Student: The target is a SpoVT / AbrB like domain protein from Bacillaceae: MYEIGTFPDKLTDTGLFCILNRTQSITIPIIIRDTLSLTAGDEVIVGLTSNSKELLIQKLIGQTLENIMIISNKGSIRIPEELMKTLYLKKGEVFHIYISIDESVILLKSKNYRA

The starting minibinder is: SKENIIEMLKAIIYELDEIGIQEEKYELQNEMNEGFKKARKKLKKSVKKLLKKVEKADGGFEKLEEEAFKFLDEVEELQQ

Tutor: All structures and outcomes here come from a prediction model rather than measurement, so real binding may differ.

Student: What does Y14R/F69Y/L72I/E77P do?

Tutor: It brings a large predicted loss, with no reliable bound arrangement. In the starting design, Tyr14 lies against the target's Gly15 to Phe17, Phe69 and Leu72 pack around its Asn21, and Glu77 pairs with its Lys74. Proline may disturb the third helix, but no change can be blamed alone. The starting design remains the template.

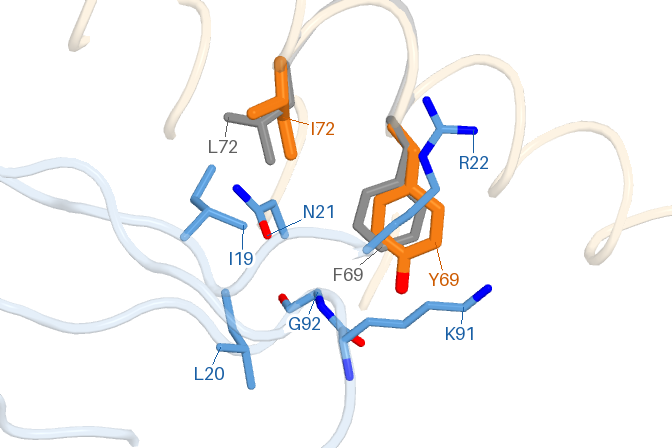
F69Y and L72I on the earlier pose near target Ile19, Asn21, Arg22 and Lys91, with old side chains gray, new ones orange and target residues blue. In every panel, a dashed line is a polar contact in that particular model; some don't hold up in repeat predictions, and the text doesn't count them.

Student: What about Q22Y, in the first helix?

Tutor: Predicted binding is stronger. Gln22 only grazes the target's Ile31, whereas tyrosine packs against Ile30 and Ile31 and hydrogen bonds to Asp34. A ring with a polar tip seems to suit this nonpolar patch bordered by an acid. This becomes the template.

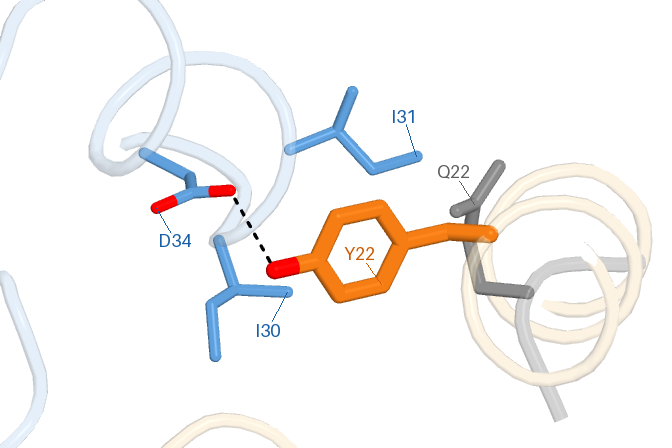
Q22Y with target Ile30, Ile31 and Asp34.

Student: And E76D, in the third helix?

Tutor: Predicted binding is essentially unchanged. The shorter acid keeps its hydrogen bond and packing with the target's Thr27 but gives up the bond to Asn21, which appears dispensable. Glu76 stays.

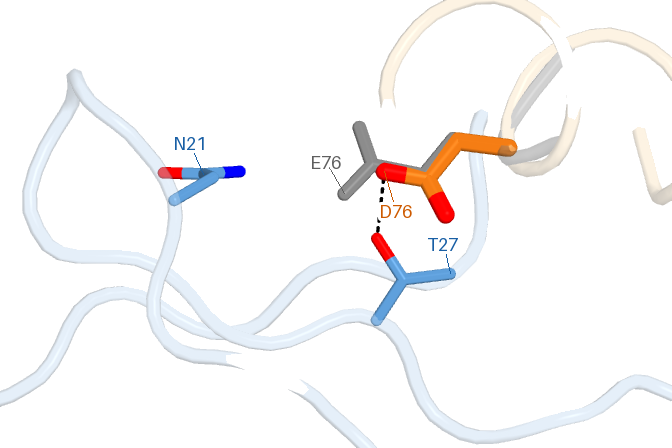
E76D with target Asn21 and Thr27.

Student: How does E7L/E18D/F69L/E77D fare?

Tutor: It is a predicted gain, and the binder shifts on the target. Leu7 keeps Glu7's packing on the target's Val94 and Lys111, without the salt bridge. Position 18 moves from the target's Leu16 to Pro29 and Ile30, where Asp18 hydrogen bonds to the Ile30 backbone. Leu69 retains only the target's Lys91 from phenylalanine's broader patch, and Asp77 pairs with its Arg22 instead of Lys74.

Elsewhere, the binder's Ile21 reaches the target's Ile30 and Lys25 pairs with its Asp34, while Tyr14 loses its bond to the target's Gly15 backbone. The credit cannot be divided, and all four changes enter the template.

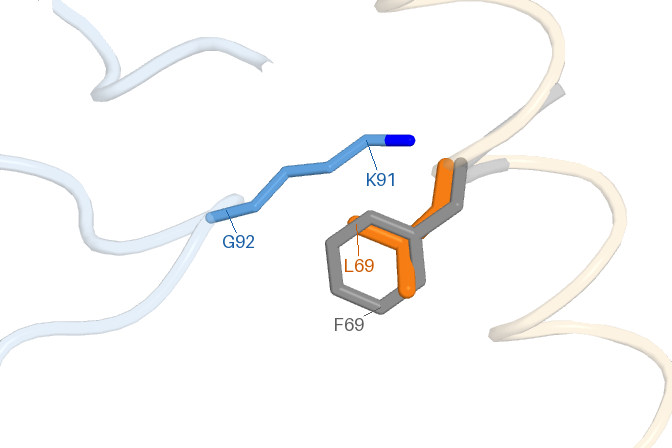
F69L with target Lys91 and Gly92, the old binder laid onto the new pose.

Student: What happens with I12D?

Tutor: Predicted binding is much weaker. Both residues merely brush the target's Ile19, so the contacts explain little. Ile12 may support the binder's own helix packing, where a charge would be costly.

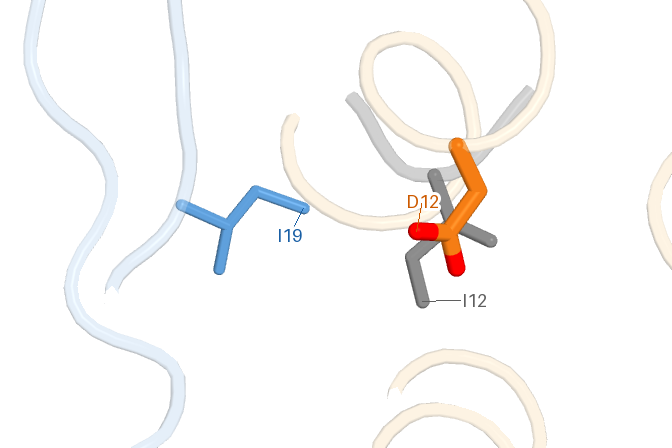
I12D with target Ile19.

Student: And M8R?

Tutor: The prediction holds level. Met8 packs on the target's Ile19; arginine does too, adding Val94 and Gly92, with a hydrogen bond to the Gly92 backbone. Its long stem can apparently stand in for methionine, but the extra contacts bring no advantage, so Met8 stays.

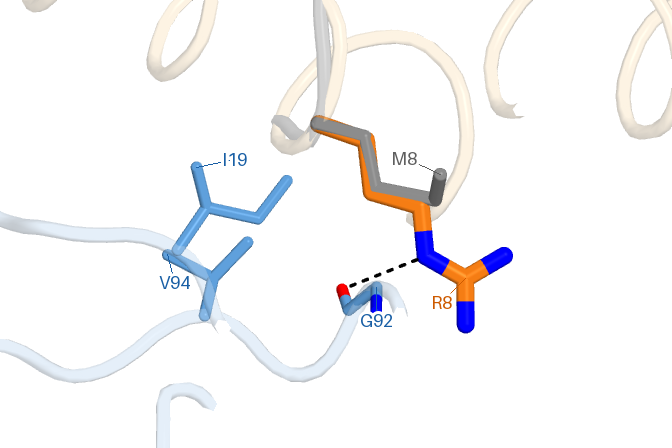
M8R with target Ile19, Gly92 and Val94.

Student: What about reversing a charge with K25E?

Tutor: Predicted binding is about the same. The salt bridge to the target's Asp34 disappears and glutamate finds no lasting partner, which suggests that the bridge contributes little. The template keeps Lys25.

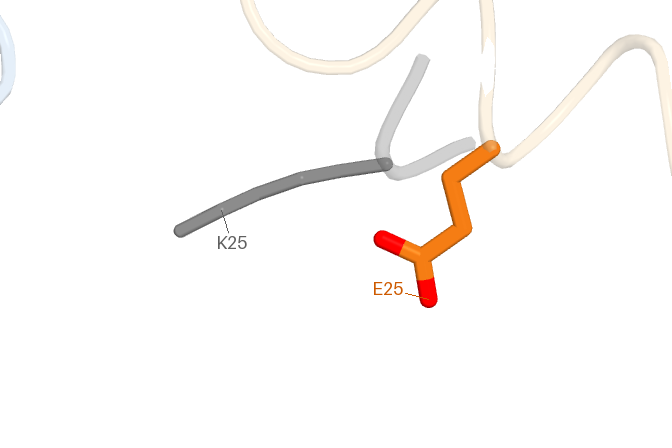
K25E, with the old binder laid onto the new pose and no target residue near enough to draw.

Student: Does K10V matter?

Tutor: It leaves predicted binding unchanged. Lys10 only skims the target's Phe17, and valine makes no consistent contact, so little is at stake. It is not kept.

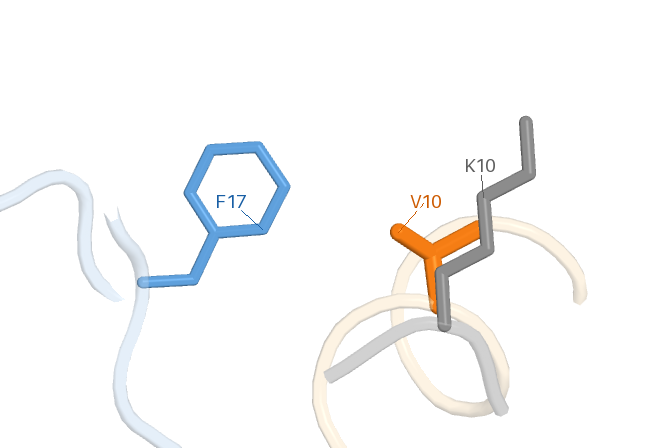
K10V with target Phe17.

Student: And K25Y?

Tutor: That is a predicted loss. Tyrosine drops the bridge to the target's Asp34 and gains no stable contact. Glutamate gives up the same bridge harmlessly, so the bulky ring itself may be the trouble, though the contacts don't show why.

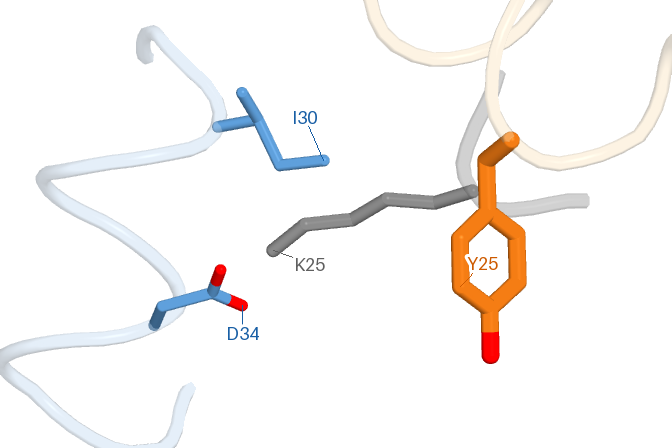
K25Y with target Ile30 and Asp34.

Student: What comes of A11W/I12T/D18Y/E76H?

Tutor: Predicted binding is sharply reduced, and the model cannot place the binder with confidence. In the template, Ala11 fits against the target's Phe17, Ile19 and Val94, Asp18 bonds to its Ile30 backbone, and Glu76 makes polar contacts with its Arg22 and Thr23. Large rings could crowd the first helix's site, and histidine removes an acid, but these effects and that of Thr12 cannot be separated.

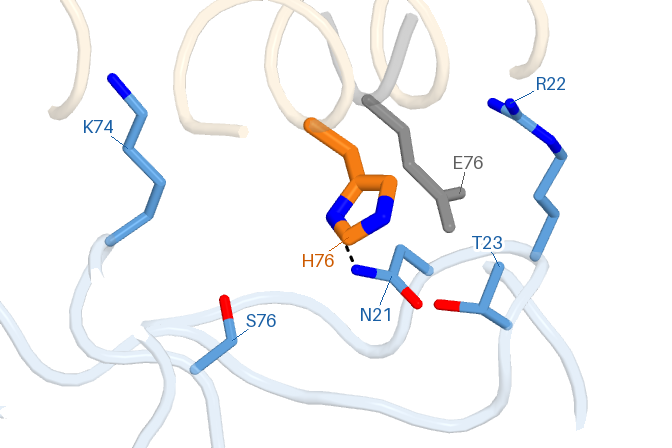
E76H with target Asn21, Arg22, Thr23 and Lys74.

Student: What does D73N do?

Tutor: Predicted binding is weaker. Asp73, in the third helix, forms salt bridges with the target's Arg22 and Lys91. Asparagine still packs on Arg22 and hydrogen bonds to Lys91, but is neutral. With the shape so similar, the missing charge is the likely cause.

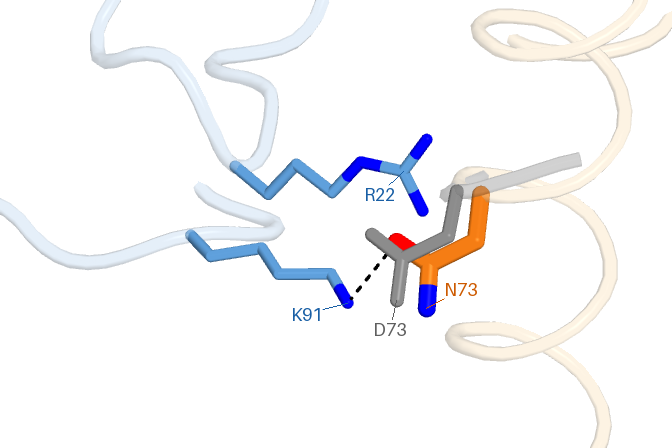
D73N with target Arg22 and Lys91.

Student: And D73Q?

Tutor: Here the predicted loss is large. Glutamine hardly reaches the target's Arg22 or Lys91, and the binder's Leu72 and Glu76 lose their contacts with the target's Asn21 and Thr23, respectively. Extra length on top of lost charge probably unsettles the neighborhood. Asp73 stays.

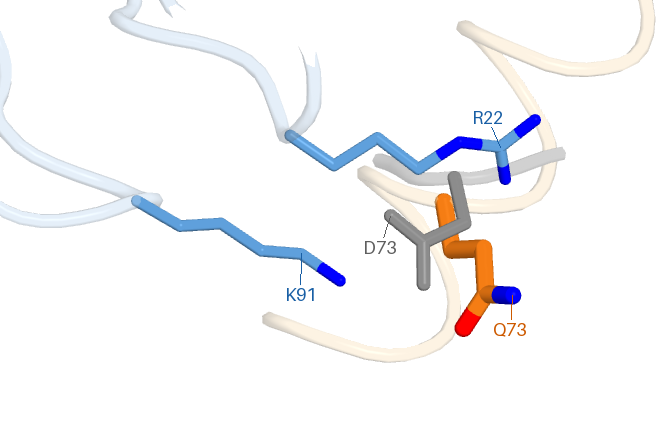
D73Q with target Arg22 and Lys91.

Student: How about K10I?

Tutor: There is no appreciable predicted change. Like valine, isoleucine gives up lysine's faint touch on the target's Phe17 and finds nothing else, so Lys10 remains.

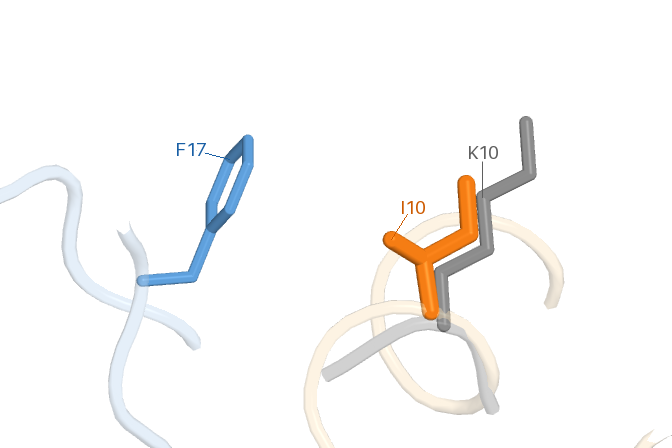
K10I with target Phe17.

Student: What about Y14Q?

Tutor: Predicted binding is improved. Tyr14 rests on the target's Leu16 and Pro29. Glutamine keeps Leu16, trades Pro29 for Phe17, and hydrogen bonds to the Phe17 backbone. A slim, flexible amide probably meets the backbone of this target strand better than a ring does. Gln14 joins the template.

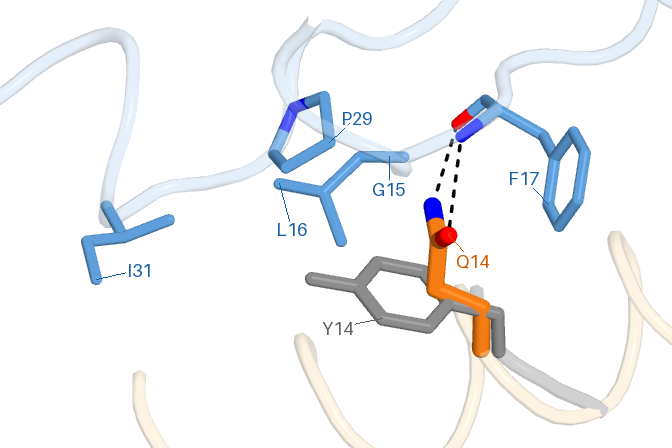
Y14Q with target Leu16, Phe17 and Pro29.

Student: And I12P?

Tutor: It gives a predicted loss. Isoleucine's slight contact with the target's Ile19 vanishes, the binder's Leu7 leaves the target's Phe17, and Met8 and Ala11 leave its Val94. Proline may distort the first helix. As with aspartate, the damage looks indirect.

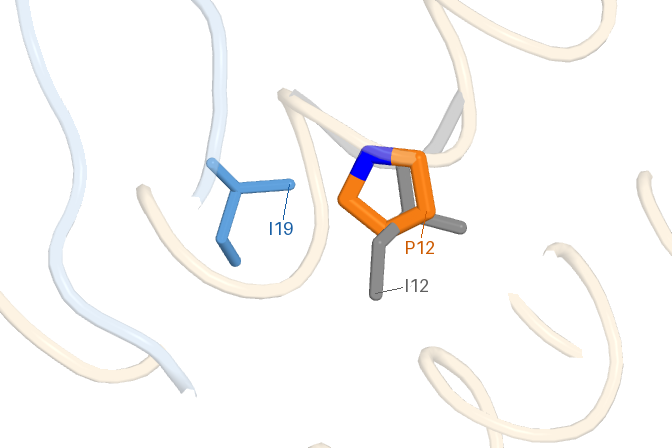
I12P with target Ile19.

Student: What does L69Q do?

Tutor: Predicted binding stays about level. Glutamine packs on the target's Lys91 as leucine does and adds a hydrogen bond to its backbone. The site seems to accept polar and nonpolar side chains of this size, and Leu69 is retained.

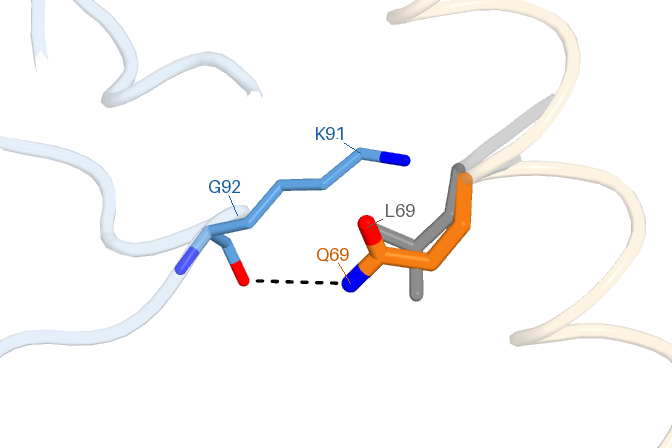
L69Q with target Lys91 and Gly92.

Student: And A11P?

Tutor: Predicted binding is reduced. Alanine sits on the target's Ile19 and Val94, while proline lies against Phe17, Cys18 and Ile19. The binder's Leu7 comes off the target's Val94, and Gln14 loses its bond to the Phe17 backbone. Proline lacks the backbone hydrogen that a helix relies on, so it may bend this stretch out of place.

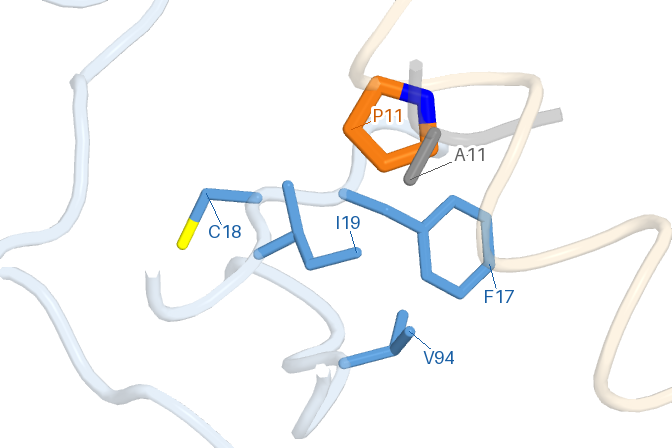
A11P with target Phe17, Cys18, Ile19 and Val94.

Student: How does Y22W compare?

Tutor: The predicted outcome is much the same. In the current template, Tyr22 packs only on the target's Ile30, and so does tryptophan. Either ring seems sufficient, and tyrosine stays.

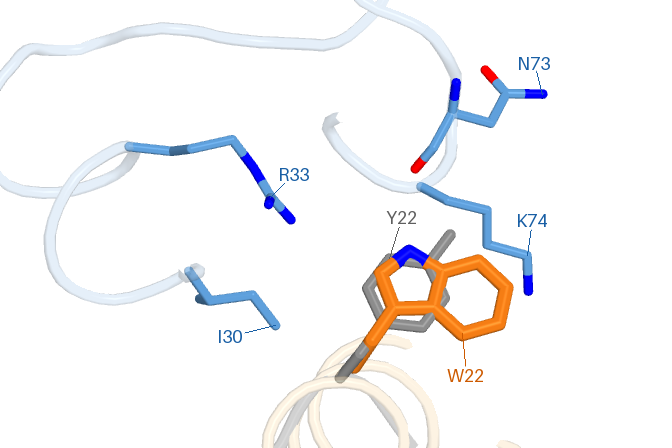
Y22W with target Ile30, Arg33, Asn73 and Lys74.

Student: What about L7I/E15D/L69V/E76F?

Tutor: A large predicted loss follows. Ile7 preserves the packing on the target's Phe17 and Val94, and Asp15, like Glu15, is marginal. Val69 scarcely reaches the target's Lys91. Phe76 packs along its Asn21 to Thr23 but forfeits the salt bridge to Arg22 and the hydrogen bond to Thr23. The binder's Leu72, Asp73 and Gln79 also lose packing. Removing the acid is a plausible cause, though it is not isolated.

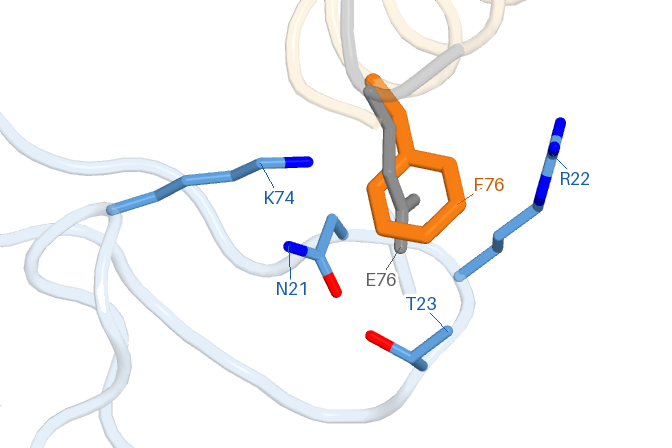
E76F with target Asn21, Arg22, Thr23 and Lys74.

Student: Which design is best overall?

Tutor: The template carrying E7L/Y14Q/E18D/Q22Y/F69L/E77D. Its predicted binding is far stronger than the starting design's, and its interface is modelled with confidence.

Its sequence is: SKENIILMLKAIIQELDDIGIYEEKYELQNEMNEGFKKARKKLKKSVKKLLKKVEKADGGFEKLEEEALKFLDEVEDLQQ

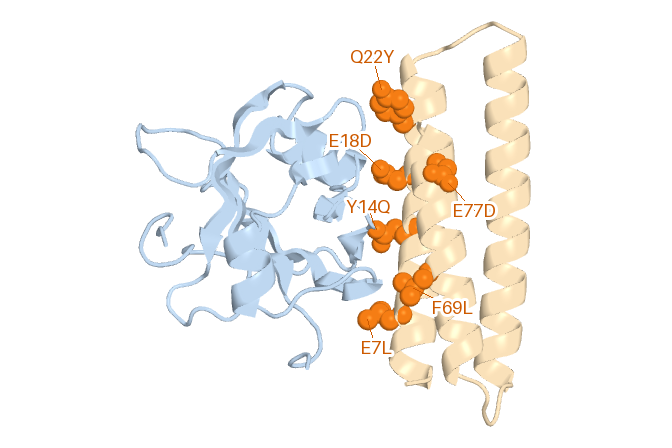
The final complex, with the target pale blue, the binder pale orange and side chains that differ from the start as orange spheres.

Student: So what does this target want from a binder?

Tutor: The predictions favor a first helix that lays Leu7, Met8 and a small Ala11 across the target's nonpolar Phe17, Ile19 and Val94, with arginine tolerated at position 8. Gln14 and Asp18 hydrogen bond to the target's backbone at Phe17 and Ile30, while Ile21 and an aromatic ring at position 22 cover its Ile30.

On the third helix, they favor acids facing the target's Arg22 and Lys91. The evidence is clearest for Asp73, with Glu76 and Asp77 also pairing with Arg22. Leu72 packs on the target's Ile19, Asn21 and Lys91, and position 69 takes leucine or glutamine.

Binder position 10 is permissive, and position 25 accepts either charge. The predictions argue against proline at 11 or 12, aspartate at 12, tyrosine at 25, and a neutral amide in place of Asp73.